# Minibinder design against ribosome-binding factor A

The target is ribosome-binding factor A from Candidatus Aminicenantes bacterium.

Target sequence: MAKTRRQERVASLFQEALSEIIRRDLHLVPEAFVTVSGVEMTGDLKVARIYFQIFGQVSPAEILSYLEKRKGFIRRALASKVNLKYNPELIFFLDPRAEHEQKIDQLIEKIKKNESAHN

Starting binder: SEEEEFEAKLKKVMERLKKKGVSSKTVEKFYNVMKENFKELRSIMLKFDAEEFIAFLVFIFARALKQ

This is the structural model for those sequences.
Amino acid sequence: MAKTRRQERVASLFQEALSEIIRRDLHLVPEAFVTVSGVEMTGDLKVARIYFQIFGQVSPAEILSYLEKRKGFIRRALASKVNLKYNPELIFFLDPRAEHEQKIDQLIEKIKKNESAHN
Amino acid sequence: SEEEEFEAKLKKVMERLKKKGVSSKTVEKFYNVMKENFKELRSIMLKFDAEEFIAFLVFIFARALKQ
């Protein structure tokens, strides 16, 4: 289905607000970095599909479970940042990210190897 | 340019690390590794907003030091 300009604008506002909420208001384990890779609104703006990427040597399912447990908090924080007539229902998804994780692990290993050589 | 944006964000991270007491040698090593791998990091930088990418670089650094 074609997306309206309103759906795209709201999705963009939601993505920006959610990124800030994750960085400032959620207490994730230090071993995880979570970001919002996309937001899709339904045409009636009653549902928001939120796609997450998760970085780190952590269980993606456990991180998603944490986010699900905080969904009420996330929904309320989002409502305070984005003024809509009604708060949409949130549905959370994992976004594939395996290629980026391998590259990030390789970079971390390069940094670690140089530290060991300096000892 | 994208390379200039990358440099600017990387310099912000370096300043934060220096203020936290990280040695100049460690900060310079981190800078060199990140710069040498700009092509791999470019796609991630383009997907993240500026503050998110800076936080991501700090996350990488922190994970590298945790050993």

All structures and binding effects described here are computed estimates, and confirming them would take experiments.

## Aromatic contacts with the target's strands

Round 1 makes N37D+F48Y+F59L in the starting binder, the first parent. Binder N37 rests on target L107 and hydrogen-bonds to target K110. Binder F48 covers the target's F33, T35 and F55, while binder F59 lies against its E31, A32, F33 and F55. Introduced into the parent, the substitutions produce a large loss in predicted binding. No reliable complex emerges, and with three contact positions changed together, none can be singled out.

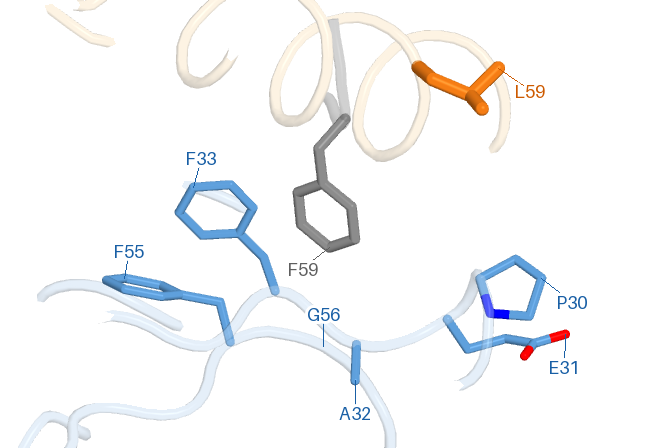
F59L, with the variant laid onto the parent's pose near target E31, A32, F33 and F55; close-ups show the old side chain in gray, the new one in orange and target residues in blue. Throughout, dashed lines are the polar contacts of just the one model drawn; some don't hold up in repeat predictions, and the text doesn't count them.

Round 2 tries F30M+F48Y+L65A. Binder F30 sits on target I111, F48 covers the target's strands, and L65 grazes target E115. The mutant looks like a step backward in the predictions. Its placement is uncertain. The hydroxyl added at position 48 may suit that largely nonpolar patch poorly, but the other substitutions could also be responsible.

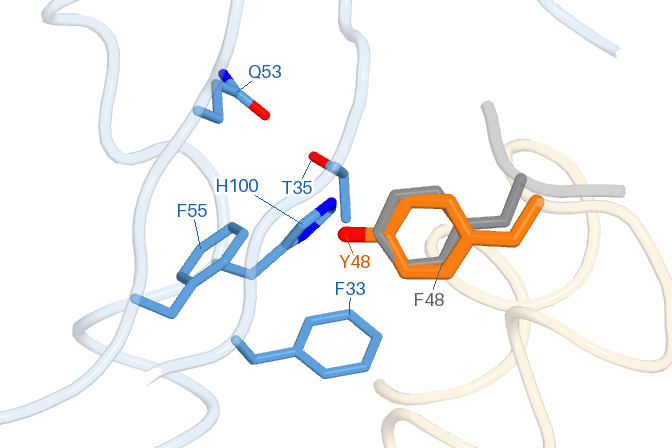
F48Y beside target F33, T35, Q53, F55 and H100.

Round 3 combines K47N+F48M+F59L. Binder K47 only brushes target H100, whereas F48 and F59 both press on target F33 and F55. Introducing this set is expected to lower binding sharply. The binder has no well-defined position, plausibly because methionine and leucine cannot replace the flat rings that lay against the target's phenylalanines.

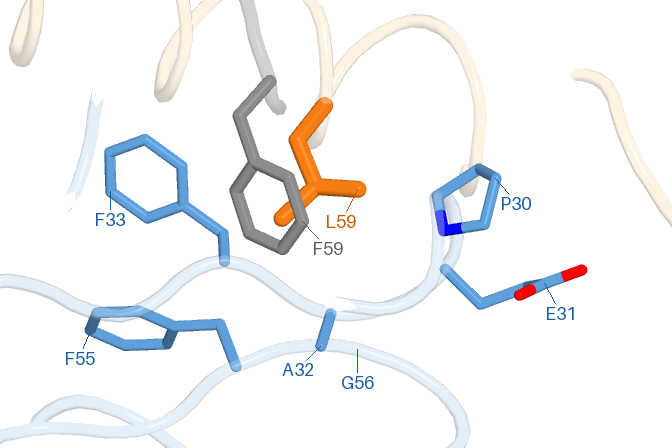
F59L beside target E31, A32, F33 and F55.

## Helix 3 at the target's P30 loop

Round 4 makes R63N alone, replacing a binder arginine that leans on target I108. Predicted affinity improves over the parent, and R63N is carried forward. N63 keeps the I108 contact and hydrogen-bonds to the backbone of target P30. Elsewhere, binder F59 reaches target I108 and binder L65 meets target E115, while binder F30 leaves target I111. A neutral amide probably helps because it can bond to the loop's backbone without holding a charge beside isoleucine.

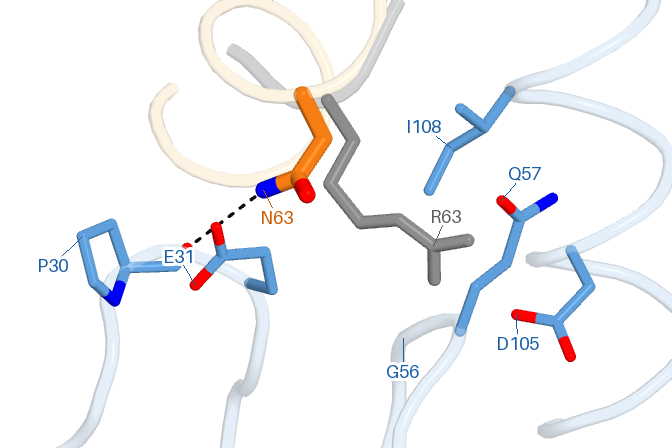
R63N near target P30, E31 and I108.

## Helix 2 and the following loop

Round 5 tests N37A, at the binder asparagine that contacts target L107 and bonds to target K110. In the parent, this substitution produces a steep loss in computed binding. No dependable pose remains. Alanine has no side-chain hydrogen bond to offer and covers less of the leucine, so the asparagine's combination of the two appears to matter.

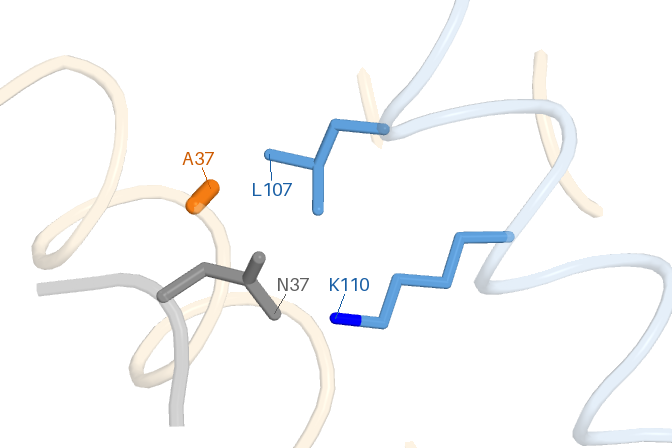
N37A laid onto the parent's pose, with target L107 and K110.

Round 6 isolates F48M, in the binder loop that touches target F33, T35 and F55. This mutant looks like a long step backward for predicted binding. The complex is no longer modelled with confidence, and this time position 48 alone accounts for it. Methionine is also hydrophobic, so the site probably needs the shape and rigidity of the ring.

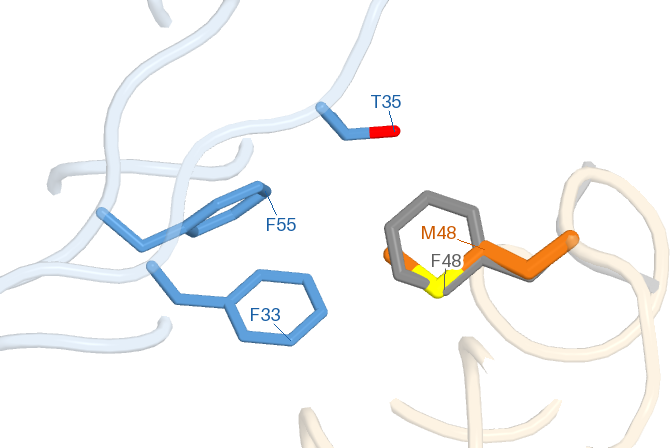
F48M laid onto the parent's pose, with target F33, T35 and F55.

## Helix 3 over the target's F33

Round 7 pairs I44L+F59W. Binder I44 contacts target H100 and I104, and binder F59 spans the target's E31, A32, F33, F55 and I108. Introducing the pair is predicted to raise binding, and both join the parent. L44 adds a contact with target F55. W59 keeps the phenylalanine's partners, reaches target G56 and hydrogen-bonds to the backbone of target P30, although binder F48 loses touch with target F33. Tryptophan's broader ring and NH donor seem well matched to a nonpolar patch edged by backbone, but the leucine may share the credit.

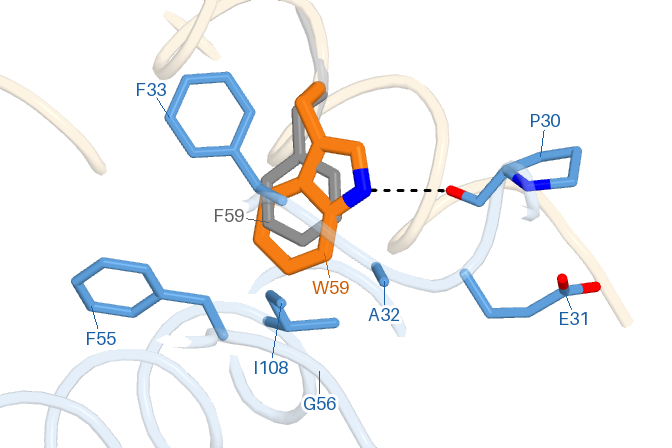
F59W among target P30, E31, A32, F33, F55, G56 and I108.

Round 8 makes A55V, at a binder alanine lying against target R23 and F33. Computed affinity falls far below the parent's. The binder cannot be placed reliably. Valine branches right next to the backbone, which is unfavorable in a helix and may crowd the target at such close range.

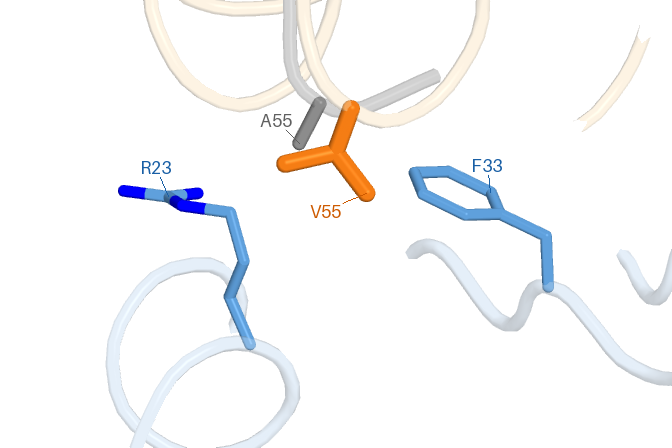
A55V laid onto the parent's pose, with target R23 and F33.

Round 9 tries E36K+W59K. Binder E36 has no lasting target contact, while W59 bonds to the target's P30 backbone and covers the patch around its F33 and F55. Introduced into the parent, the pair produces a heavy loss in modelled binding. No convincing pose is found. W59K is the likelier cause, since it puts a flexible, charged chain where a broad ring sat, though it is not tested alone.

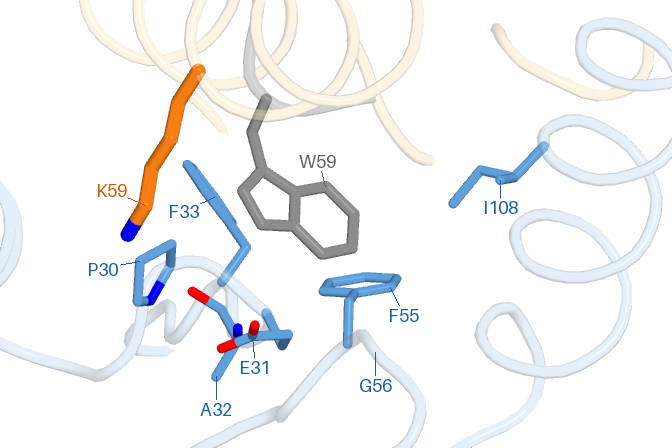
W59K laid onto the parent's pose, with target P30, E31, A32, F33, F55, G56 and I108.

## The polar edge near the target's T35 and R23

Round 10 combines E36D+F48K+E52N. Binder E36 makes no steady contact, F48 rests on target T35 and F55, and E52 hydrogen-bonds to target T35. The mutant looks like a setback in the computed comparison. D36 stays uninvolved, K48 bonds to target S12 instead, and N52 only skims target S19, R23, F33 and T35. Binder L41 also comes off target L107. The new polar contact apparently fails to repay the lost packing and the lost bond to T35.

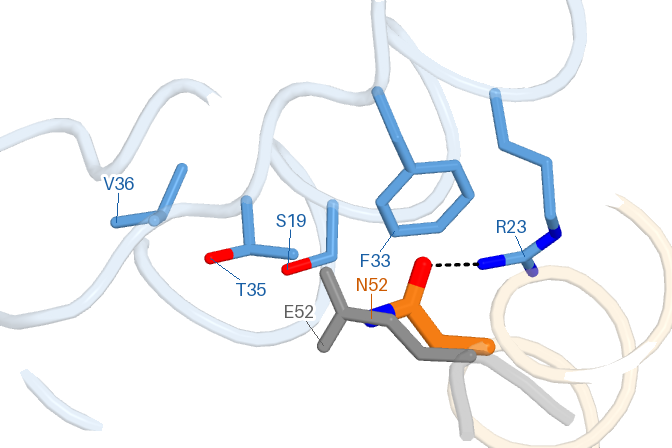
E52N near target S19, R23, F33, T35 and V36.

Round 11 makes L41Y+E52D+N63D. In the parent, L41 sits on target L107, E52 bonds to target T35, and N63 now just contacts target I108. Introducing these substitutions is expected to weaken binding greatly. The binder adopts a different pose: Y41 has no stable partner, D52 bonds to target H100 and the backbone of target G56, and D63 forms a salt bridge with target R23. These bonds belong to another arrangement, so they say little about what suits the original site.

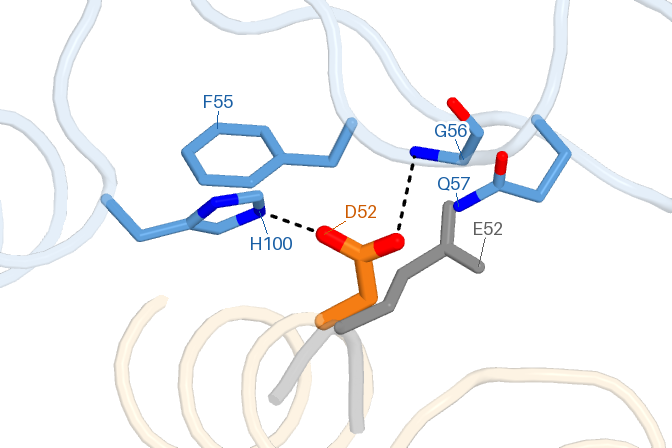
E52D with the old binder laid onto the new pose, near target F55, G56, Q57 and H100.

Round 12 pairs E51K+N63Q. Binder E51 lightly touches target R23, and binder N63 lies on target I108. Predicted affinity rises above the parent's, and both substitutions are kept. Q63 holds the I108 contact and restores the bond from this position to the target's P30 backbone. Binder F30 returns to target I111, and binder E52 settles against target F33. K51 ends up near the like charge of target R24, so glutamine's extra reach is the more plausible benefit, although the two are not separated.

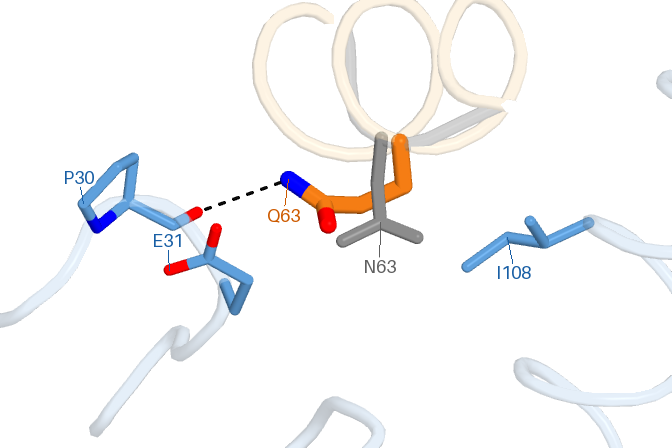
N63Q beside target P30, E31 and I108.

## Along the target's C-terminal helix and the interface rim

Round 13 tries A55E+I60L+A64D. Binder A55 by now only grazes target R23 and F33, while I60 contacts target I104 and A64 contacts target I111. Together they produce a loss in predicted binding. E55 leans on target R23, and L60 shifts to target I108. D64 stays on I111 but brings its negative charge close to target E115. Binder K51 also approaches target R23, and binder F30 loses I111. Charge repulsion and disturbed packing are both plausible causes.

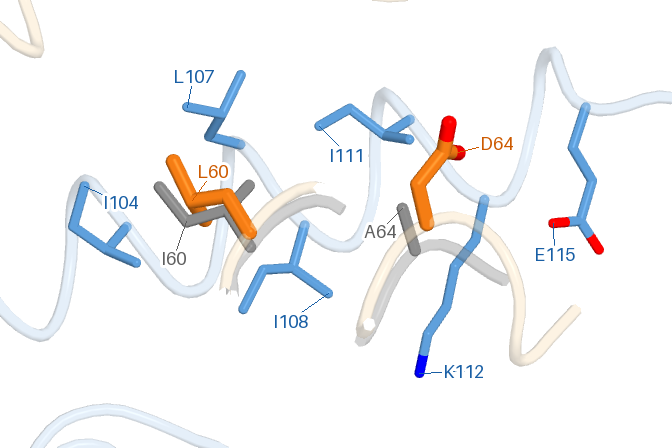
A64D and I60L along target I104, L107, I108, I111, K112 and E115.

Round 14 makes L41D+D49N. Binder L41 rests on target L107, and D49 has only a glancing contact with target R23. In the predictions, the mutant looks like a major step backward. It has no trustworthy pose. Forcing a carboxylate against a leucine is costly, which makes L41D the leading suspect, though D49N may contribute.

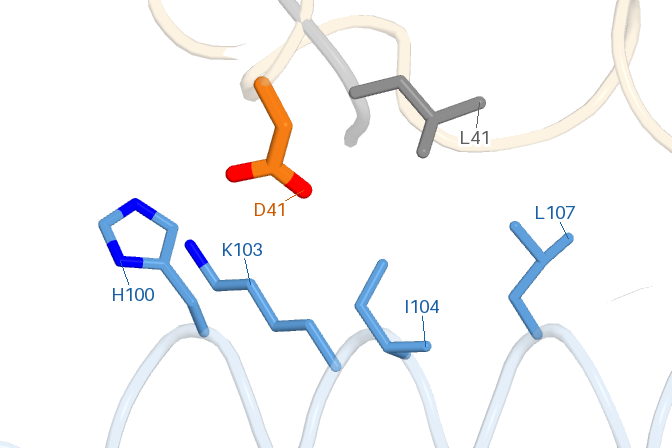
L41D laid onto the parent's pose, with target H100, K103, I104 and L107.

Round 15 combines K29R+A55Q+L65M. Binder K29 brushes target N114, E115 and N119, A55 brushes target R23 and F33, and L65 currently has no steady contact. Introducing the three is predicted to strengthen binding, and all pass into the parent. R29 forms a salt bridge with target E115 and lies against target H118. Q55 contacts target R23, and M65 contacts E115. These long side chains seem to firm up the rim, though none can be credited individually. Glutamine's fit also suggests that valine's trouble at position 55 comes from its branching more than its size.

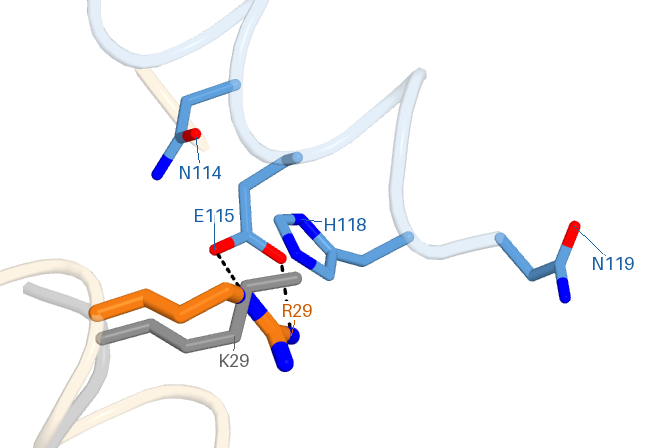
K29R near target N114, E115, H118 and N119.

Round 16 tests E52T, at a binder glutamate that touches target F33 and bonds to target T35. Computed affinity shows no real departure from the parent, which stays unchanged. T52 keeps the F33 contact and bonds to target R23 instead. Binder K51 gains a contact with R23 and binder Q55 with F33, while binder V33 loses target K110. One polar contact appears to stand in for another.

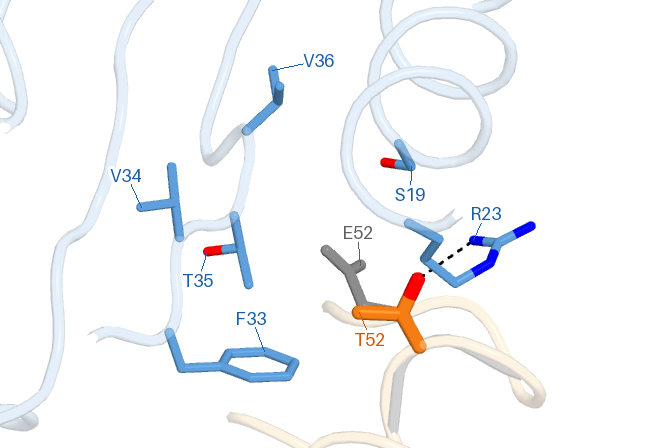
E52T beside target S19, R23, F33 and T35.

Round 17 pairs A64W+K66Y. Binder A64 sits on target I111, and binder K66 forms a salt bridge with target E31. Introduced into the parent, they produce a drop in modelled binding. W64 still touches I111, but Y66 gives up the salt bridge and makes a backbone hydrogen bond to target K112. Binder K47 gains a bond to target Q53, while binder F30 loses I111 and binder V33 loses target K110 and N114. The bulky tryptophan may push helix 2 away, and the missing charge pair may add to the cost.

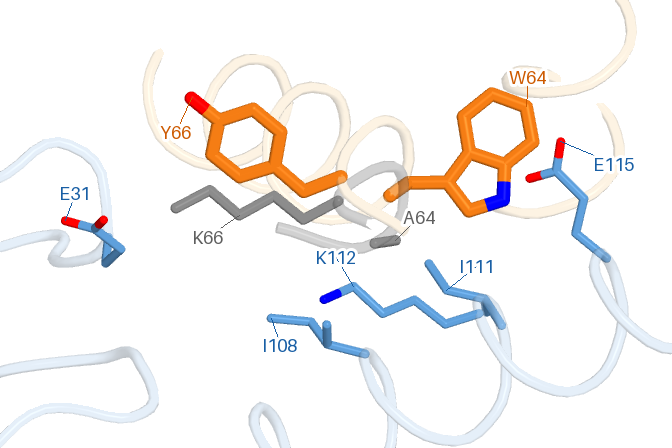
A64W and K66Y near target E31, I108, I111, K112 and E115.

Round 18 makes K47V+F56K. Binder K47 is in faint contact with target H100, while binder F56 nestles among target F33, F55 and I104. The mutant looks like a severe setback for predicted binding. Its position on the target is unresolved. A lysine in this nonpolar cluster is the probable reason, though K47V is not excluded.

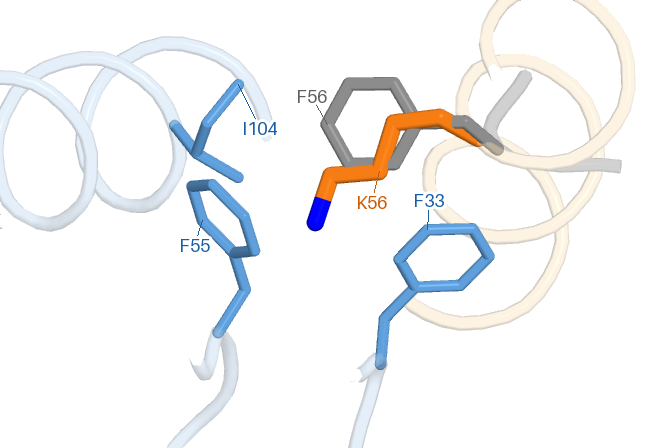
F56K beside target F33, F55 and I104.

## The resulting design

The best design comes from round 15 and carries K29R+I44L+E51K+A55Q+F59W+R63Q+L65M. It is predicted to bind far better than the starting binder, with a confidently modelled interface.

Final sequence: SEEEEFEAKLKKVMERLKKKGVSSKTVERFYNVMKENFKELRSLMLKFDAKEFIQFLVWIFAQAMKQ

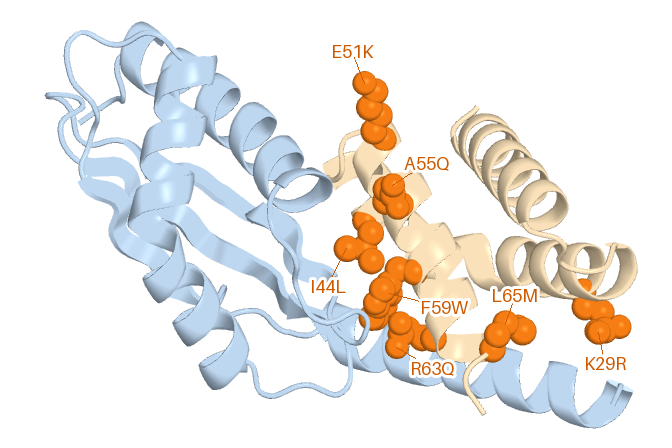
The whole final complex, with the target in pale blue, the binder in pale orange and side chains that differ from the start as orange spheres.

## What the target wants from a binder

The predictions favor an aromatic core over the target's strands around F33 and F55, supplied by binder F48, F56 and W59, with L44 alongside. Even methionine is a poor replacement at binder position 48. At position 59, tryptophan offers both broad packing and a bond to the target's P30 backbone, and a neutral amide at binder position 63 can reach the same backbone.

Along the target's I104, L107, I108 and I111, the predictions favor nonpolar binder residues: F30, V33, M34, L41, I60 and a small A64. Binder N37 is worth keeping for its contact with target L107 and its bond to target K110. At the rim, the favored design pairs binder R29 with target E115 and binder K66 with target E31, and sets binder Q55 against target R23. Binder position 52 accepts glutamate or threonine about equally.

The clearest substitutions to avoid in the binder are N37A, F48M and A55V, each of which sharply lowers predicted binding alone. Evidence from combined substitutions also argues against charges at binder positions 41, 48, 56 and 59, against shrinking the ring at 59, and against an acidic or bulky side chain at 64.